# Residue swaps in a three-helix minibinder modelled against ribosomal protein uL29

The target is the large ribosomal subunit protein uL29 from Flammeovirgaceae.

Target sequence: MKNSEIRALSVEELKERIATSTKSLEDLRFANAISPIENPMQIRDARKFVAQLKTELHTRTIAQVQEAVSKGELTRENAAEYLQQAKLPSSAKLSLLKKLISQAGK

Starting binder sequence: SLEALREAAERAAAELREAFADPGQSPRMLLRLVDRFEGYLRRMHRRGMDDEADDLLERVIPFFVRWLRARRQ

Computed backbone of the complex, before any changes:
């Protein structure tokens, strides 16, 4: 799937595709451990695809957080709640965490 | 090695949790510790240790939330 096609997915479609693709990757890795698959590039390609989806979700999540900050909608309490949500990618959580630490330094 | 990476990431996470336990801890020091921790997590993700890296971050976040709240007046 091309990056342009990935960028066309909604946030909910991205989350669903990440879940199904991650499950498929786990199945491939388990099957390969039992009996080596005919195309070993299949596992590498699946990992790359999952990584591409996660990167796009992270980019969009960062944009949403930045927009909320610029609108004044993001407070310290709201930010803490966002950080505790399982939906956010780890990279987005780290970016938000660093931003909040910087703001606390005032 | 993967085990060495795991151990380093866990040590960085523990260091962060300890730093967050101090309400007076400087934000500049915390940012340095977070950057180091993030570097290890990125390496773990590159090596396919996604779940383990995510779990380490999830264990740090409650300490950060506590630190952030403790600095409010």
């Amino acid at each position: 799937m091309k990056n342009s096609e990935i960028r066309a997915l909604s946030v909910e479609e991205l989350k669903e595709r990440i879940a199904t693709s991650t499950k498929s990757l786990e199945d491939l890795r388990f099957a390969n451990a039992i009996s080596p698959i005919e195309n070993p590039m299949q596992i590498r390609d699946a990992r790359k695809f999952v990584a591409q989806l996660k990167t796009e979700l992270h980019t969009r999540t960062i944009a949403q957080v930045q927009e909320a900050v610029s609108k004044g909608e993001l407070t310290r309490e709201n930010a803490a709640e966002y950080l505790q949500q399982a939906k956010l990618p780890s990279s987005a959580k780290l970016s938000l965490l660093k931003k909040l630490i910087s703001q606390a330094g005032k | 090695s993967l085990e060495a990476l795991r151990e380093a990431a866990e040590r960085a996470a523990a260091e962060l949790r300890e730093a967050f336990a101090d309400p007076g801890q400087s934000p500049r020091m915390l940012l340095r510790l977070v950057d180091r921790f993030e570097g290890y997590l990125r390496r773990m993700h590159r090596r396919g240790m996604d779940d383990e890296a995510d779990d380490l971050l999830e264990r740090v976040i409650p300490f950060f939330v506590r630190w952030l709240r403790a600095r409010r007046q």

Every structure and every outcome below was computed, not measured.

## L68S

Leu68, on the binder's third helix, packed against the target's Arg76. The first design replaced this greasy side chain with a small polar one.

The predicted affinity class for L68S was improved, and the swap was carried into the template. Ser68 made only slight contact with the target's Ala80. Nearby, binder Arg69 gained a salt bridge with target Glu81, while Arg72 lost its own with Glu77. Leucine's only partner had been a charged residue, so perhaps little useful packing was given up.

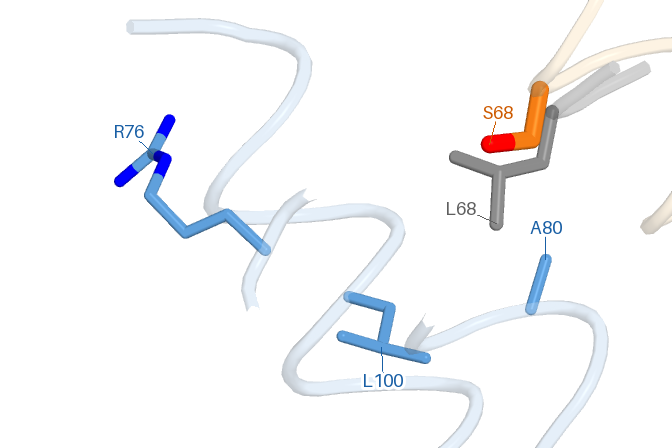
Close-up of L68S with target residues Arg76, Ala80 and Leu100; the old side chain is gray, the new one orange and the target blue. Each close-up shows one of several predicted models, with close polar atoms joined by dashes; a bond that most other predictions lack is treated as absent in the text.

## P62Y and F64I

Both positions lie on helix 3. Pro62 grazed target Gln84, whereas Phe64 was buried against Ala80, Leu83, Leu97, Leu100 and Ile101. The design changed both together.

Modelled in complex with the target, the P62Y/F64I variant was seemingly a far weaker binder, so the template was kept. The model gave no reliable placement for it, so the new contacts cannot be read. Isoleucine is smaller than phenylalanine and lacks its ring, which may have cost packing, but the two swaps were not separated.

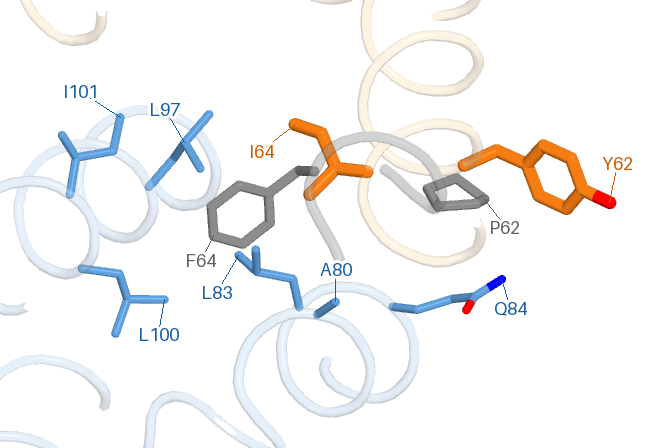
Close-up of P62Y and F64I with target residues Ala80, Leu83, Gln84, Leu97, Leu100 and Ile101.

## D35P

Asp35, on helix 2, formed a salt bridge with the target's Lys98. Proline cannot carry that charge.

Of note, D35P was predicted to leave affinity for the target about as it was; it was not carried forward. Pro35 had no lasting contact with the target, though binder Pro27 gained packing on Ala104 and Trp67 on Ile101. Glu38 of the binder also pairs with Lys98, which may be why losing one acid mattered little.

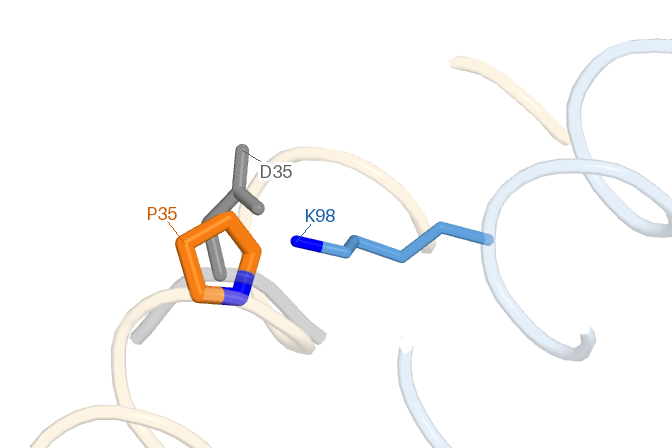
Close-up of D35P with target residue Lys98.

## L41A and F64W

Leu41, on helix 2, lightly touched target Leu94. Phe64 still filled its greasy pocket on the target. This design shrank the first and enlarged the second.

The computed call on L41A/F64W was worse, and the template stood. Ala41 lost its contact, while Trp64 kept all of phenylalanine's partners and added Ala79. Binder Val34, however, no longer packed on Leu97. More contact at position 64 did not bring a better prediction; the bulkier ring may have disturbed its surroundings, but L41A could also be responsible.

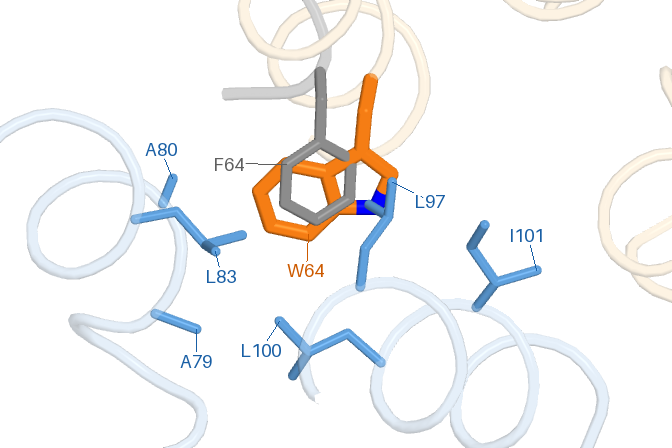
Close-up of F64W with target residues Ala79, Ala80, Leu83, Leu97, Leu100 and Ile101.

## R71K

Arg71, near the end of helix 3, used its side chain to hydrogen-bond to the backbone of target Ala104. Lysine keeps the positive charge but has a different head group.

The predicted affinity class for R71K was essentially unaltered, and arginine stayed in the template. Lys71 only brushed Ala104, without the hydrogen bond. That bond seems to have added little to the prediction.

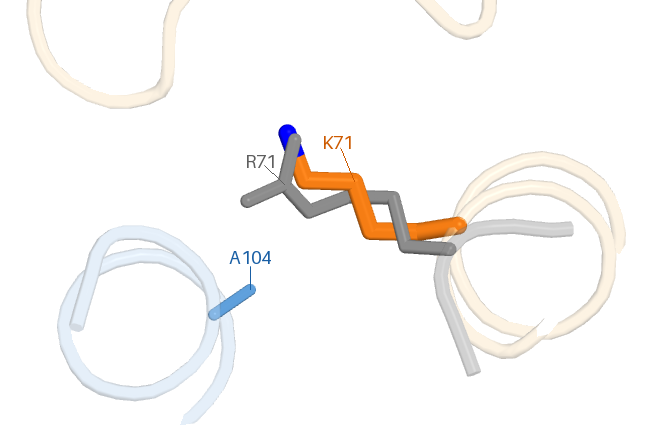
Close-up of R71K with target residue Ala104.

## D22N and F37L

Asp22 sits in the binder's first loop and Phe37 on helix 2. Neither had a lasting contact with the target.

Modelled in complex with the target, the D22N/F37L variant was seemingly about equal as a binder, and neither swap was kept. Asn22 and Leu37 also stayed clear of the target. With no direct contact before or after, a near-neutral result is unsurprising.

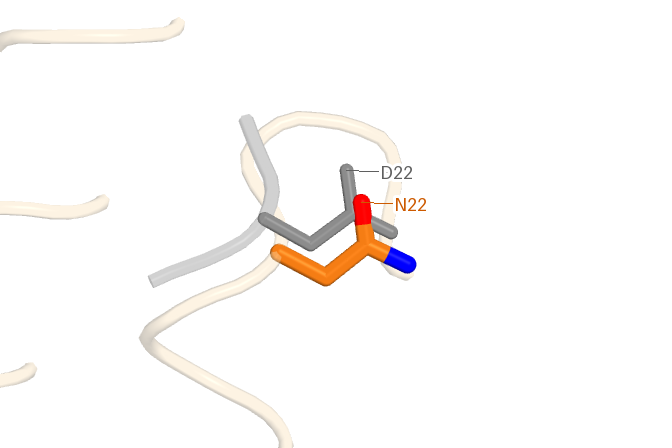
Close-up of D22N, where no target residue is close enough to be drawn.

## F20M and E38R

Phe20, on helix 1, packed on target Ile101. Glu38, on helix 2, packed on Leu94 and formed a salt bridge with Lys98. The design made the first side chain flexible and reversed the charge of the second.

Of note, F20M/E38R was predicted to weaken affinity for the target greatly, and the template was unchanged. The binder could not be placed with confidence, so its contacts are unknown. Arginine facing Lys98 would set like charges against each other, a likely contributor, though F20M was not tested apart.

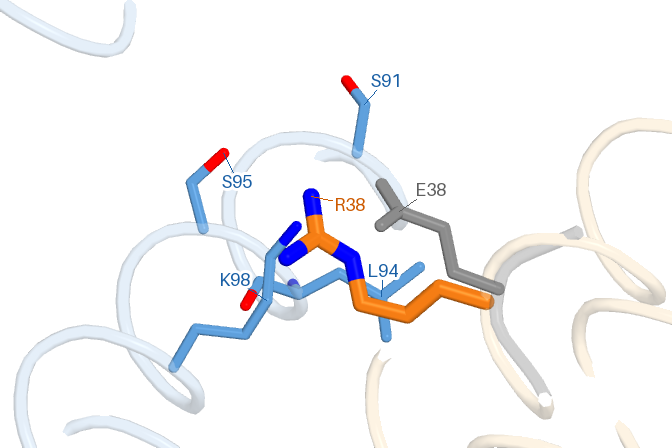
Close-up of E38R, laid onto the earlier design's pose, with target residues Ser91, Leu94, Ser95 and Lys98.

## D35S

The template still had Asp35 paired with target Lys98. Serine is shorter and uncharged.

The computed call on D35S was no real difference, and aspartate was retained. Ser35 made only marginal contact with Lys98. As with proline here, the prediction tolerated loss of the salt bridge.

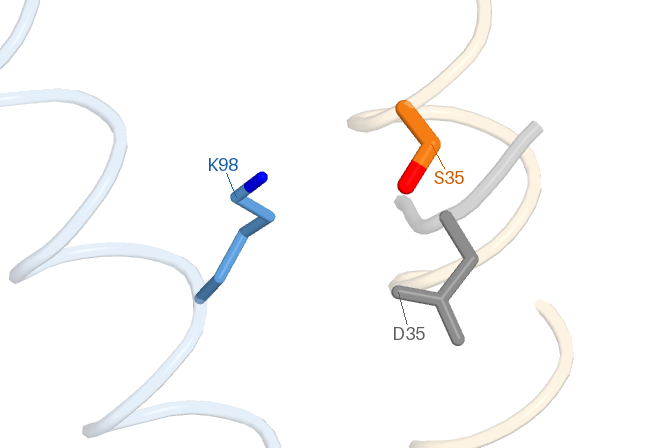
Close-up of D35S with target residue Lys98.

## D50S and S68M

Asp50, at the start of helix 3, had no lasting contact with the target. Ser68, carried over from the first design, lightly touched Ala80. One swap removed a charge; the other restored a long greasy side chain.

The predicted affinity class for D50S/S68M was improved, and both swaps entered the template. Ser50 came just within reach of target Ala19. Met68 packed on Ala80 and Leu100, and binder Trp67 gained packing on Ile101, although Phe64 lost Leu83. Methionine's new greasy contacts may have helped, but the share owed to D50S is unknown.

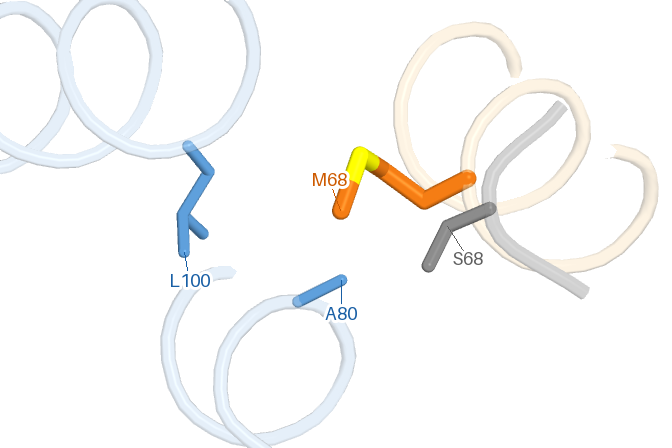
Close-up of S68M with target residues Ala80 and Leu100.

## E38Q and R69Y

Glu38 packed on target Leu94 and paired with Lys98. Arg69, on helix 3, packed on and formed a salt bridge with Glu81. Both swaps removed a charge.

Modelled in complex with the target, the E38Q/R69Y variant was seemingly a weaker binder, and the template held. Gln38 kept the packing and hydrogen-bonded to Lys98, but Tyr69 barely met Glu81, and binder Arg72 lost its salt bridge there too. Fewer opposite-charge pairs may explain the drop; the two swaps cannot be ranked.

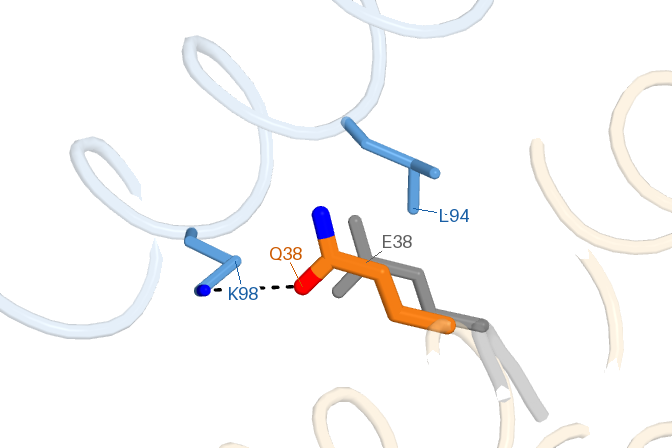
Close-up of E38Q with target residues Leu94 and Lys98.

## M68F and R72Y

Met68 packed on target Ala80 and Leu100. Arg72, near the end of helix 3, bonded to the backbone of Glu77 and formed a salt bridge with Glu81. Both became aromatic.

Of note, M68F/R72Y was predicted to weaken affinity for the target, and neither swap was adopted. Phe68 kept methionine's partners, while Tyr72 moved to Ala104, packing there and hydrogen-bonding to its backbone. The lost charge pairing with Glu81 is a plausible cause, though M68F may have contributed.

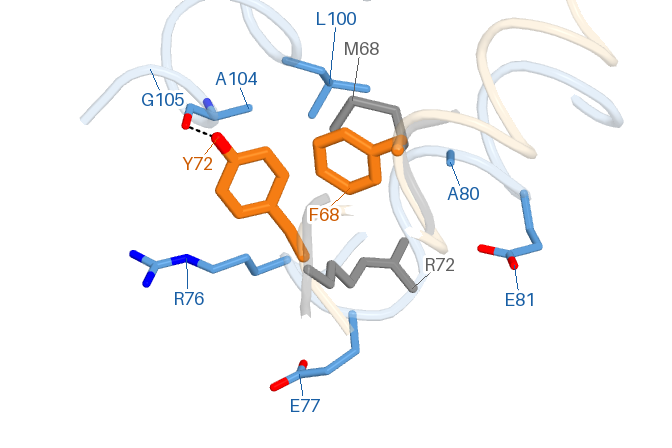
Close-up of M68F and R72Y with target residues Arg76, Glu77, Ala80, Glu81, Leu100, Ala104 and Gly105.

## E38K

Glu38 was changed alone this time, replacing the negative partner of target Lys98 with a positive side chain.

The computed call on E38K was far worse, and glutamate remained in the template. The model found no dependable placement, so no new contacts can be described. Repulsion between two lysines is the likely reason, and here no second swap clouds the result.

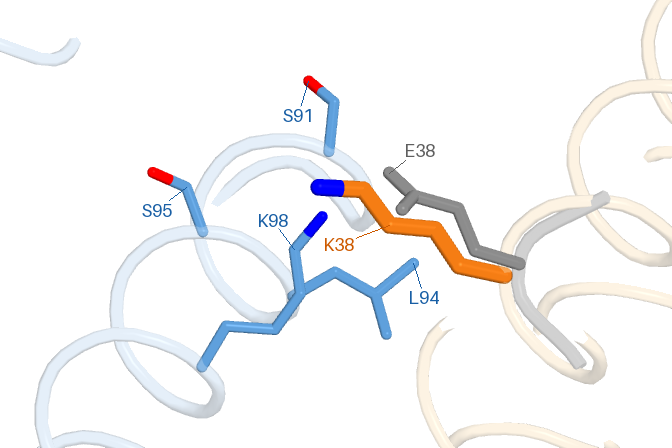
Close-up of E38K, laid onto the earlier design's pose, with target residues Ser91, Leu94, Ser95 and Lys98.

## D54Y and E58Y

On helix 3, Asp54 hydrogen-bonded to target Ser90 and Glu58 formed a salt bridge with Lys93. The design turned both acids into tyrosine.

The predicted affinity class for D54Y/E58Y was compromised, and both acids were kept. Tyr54 packed on Ser90 without the hydrogen bond, and Tyr58 had no lasting contact. Losing negative charge beside Lys93 may have hurt, but the pair was tested only together.

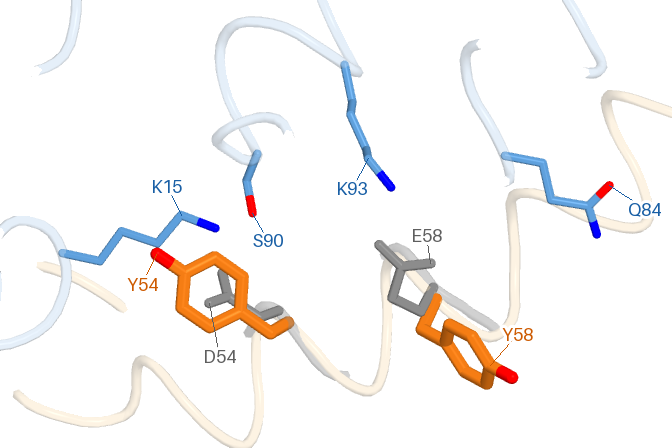
Close-up of D54Y and E58Y with target residues Lys15, Gln84, Ser90 and Lys93.

## L31G and R72Y

Leu31, on helix 2, packed on target Lys98, Ile101 and Ser102. Arg72 again held Glu77's backbone and Glu81. Glycine removed the first side chain entirely; tyrosine replaced the second.

Modelled in complex with the target, the L31G/R72Y variant was seemingly a far weaker binder, and the template was left alone. Gly31 scarcely met Ile101, Tyr72 scarcely met Arg76, and binder Trp67 lost Ile101. Lost greasy packing and lost charge pairing both fit the result.

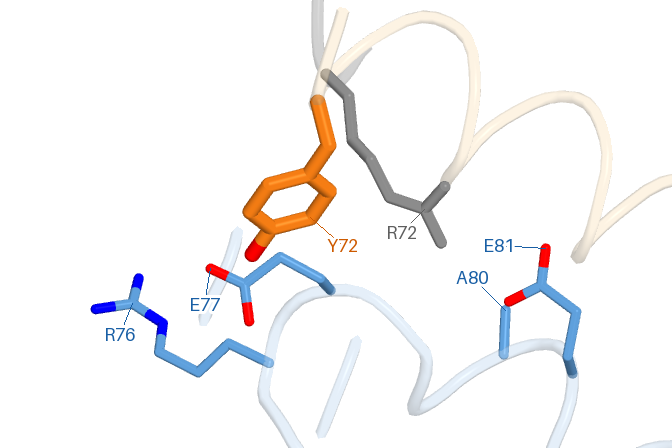
Close-up of R72Y with target residues Arg76, Glu77, Ala80 and Glu81.

## F20W and H45K

Phe20 packed on target Ile101. His45, toward the end of helix 2, lightly touched Thr22. The swaps brought in a larger aromatic and a longer, positively charged side chain.

Of note, F20W/H45K was predicted to improve affinity for the target, and both swaps joined the template. Trp20 packed on Leu97 instead of Ile101, and Lys45 hydrogen-bonded to Ser90. Either new contact could have helped; they were not separated.

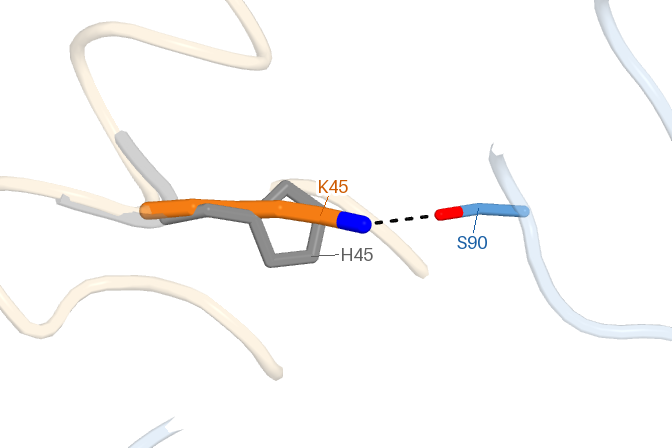
Close-up of H45K with target residue Ser90.

## K45L and S50Y

Lys45 now hydrogen-bonded to target Ser90, and Ser50 lightly touched Ala19. The design made position 45 greasy and position 50 bulky.

The computed call on K45L/S50Y was far worse, and the template was kept. Leu45 just reached Ser91 and Tyr50 just reached Lys54. Binder Arg46 lost its packing on Thr22 and Glu26, and Leu30 lost Ile101. Tyrosine's bulk may have shifted the binder, but leucine's loss of the polar contact is also a candidate.

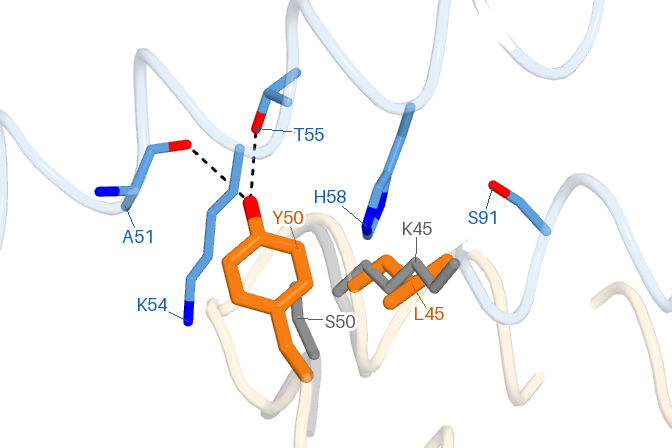
Close-up of K45L and S50Y, with the old binder laid onto the new pose and target residues Ala51, Lys54, Thr55, His58 and Ser91.

## D35E and R46D

Asp35 paired with target Lys98. Arg46, on helix 2, packed on Thr22 and Glu26 and formed a salt bridge with Glu26. One swap lengthened an acid; the other reversed a charge.

The predicted affinity class for D35E/R46D was severely compromised, and neither swap was retained. Glu35 and Asp46 made only faint contact with the former partners. Asp46 beside Glu26 would set two negative charges together, a probable cause, though D35E was not isolated.

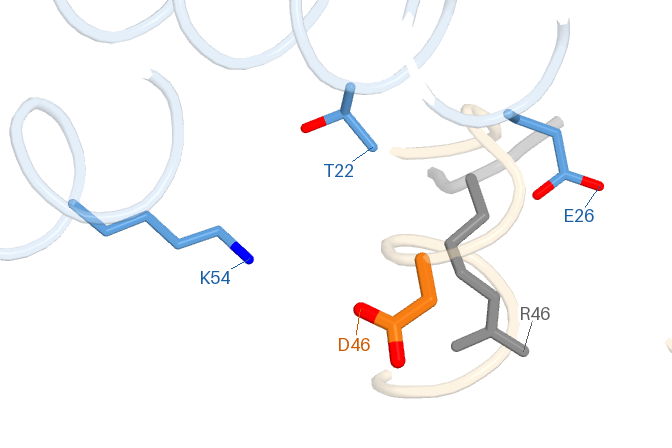
Close-up of R46D with target residues Thr22, Glu26 and Lys54.

## D35N

Asparagine matches aspartate closely in size but has no charge, so this design tested the Lys98 salt bridge at Asp35 on its own.

Modelled in complex with the target, the D35N variant was seemingly about the same as a binder, and aspartate stayed. Asn35 hydrogen-bonded to Lys98. The result agrees with proline and serine: charge at this position was not essential to the prediction.

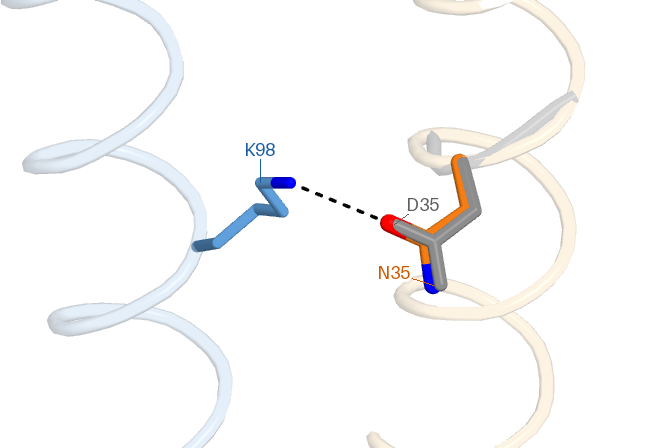
Close-up of D35N with target residue Lys98.

## M68R

Met68 packed on target Ala80. Arginine is also long, but charged.

Of note, M68R was predicted to leave affinity for the target about as it was, and methionine was kept. Arg68 hydrogen-bonded to the backbone of Arg76, while binder Val65 lost packing on Glu81 and Arg72 lost its salt bridge there. The new polar contact may have offset those losses.

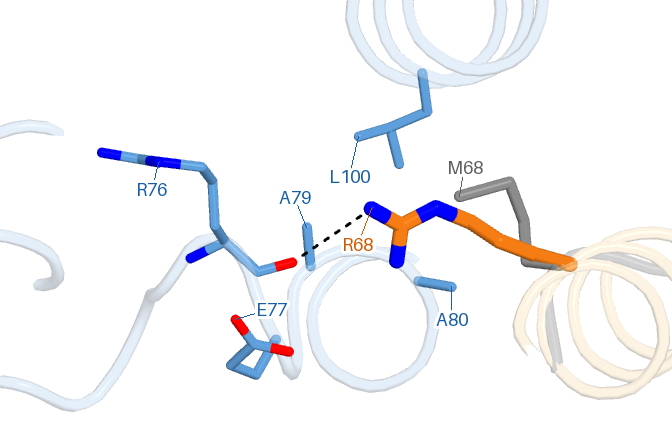
Close-up of M68R with target residues Arg76, Glu77, Ala79, Ala80 and Leu100.

## Best design overall

The best design was the template carrying F20W, H45K, D50S and L68M, the last reached by way of serine. It was predicted to bind far better than the starting binder.

Final binder sequence: SLEALREAAERAAAELREAWADPGQSPRMLLRLVDRFEGYLRRMKRRGMSDEADDLLERVIPFFVRWMRARRQ

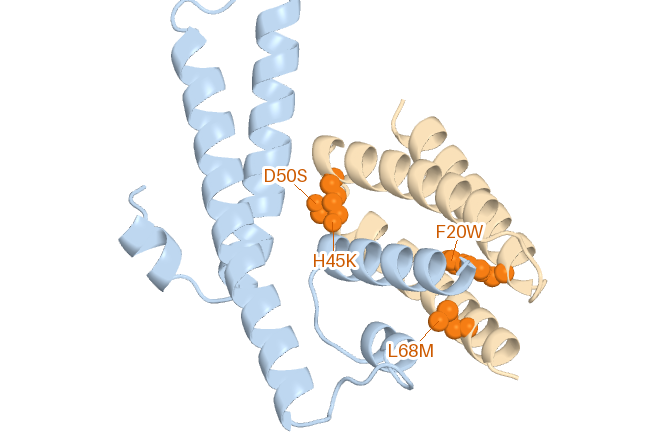
The whole final complex, with the target pale blue, the binder pale orange and the side chains that differ from the start shown as orange spheres.

## What this target wants from a binder

The predictions favor a greasy core ringed by matched charges. Phe64 sits at its center, against target Ala80, Leu97, Leu100 and Ile101; designs with isoleucine or tryptophan there fared worse, though always alongside another swap. Leu31 should probably stay large and greasy. Trp20 and Met68 suit the final interface, but position 68 also accepted arginine.

Around that core, the clearest need is a negative side chain at position 38, facing target Lys98: lysine alone was strongly disfavored. Position 35 faces the same lysine yet tolerated proline, serine and asparagine. Positive side chains at 46, 69 and 72 suit target Glu26 and Glu81, and acids at 54 and 58 suit Ser90 and Lys93, although the evidence for these comes from paired swaps. Lys45, which reaches Ser90, and a small residue at 50 are likewise favored with some doubt.

The predictions advise against placing like charges together, hollowing out the greasy core, or assuming that a larger side chain with more contacts will bind better.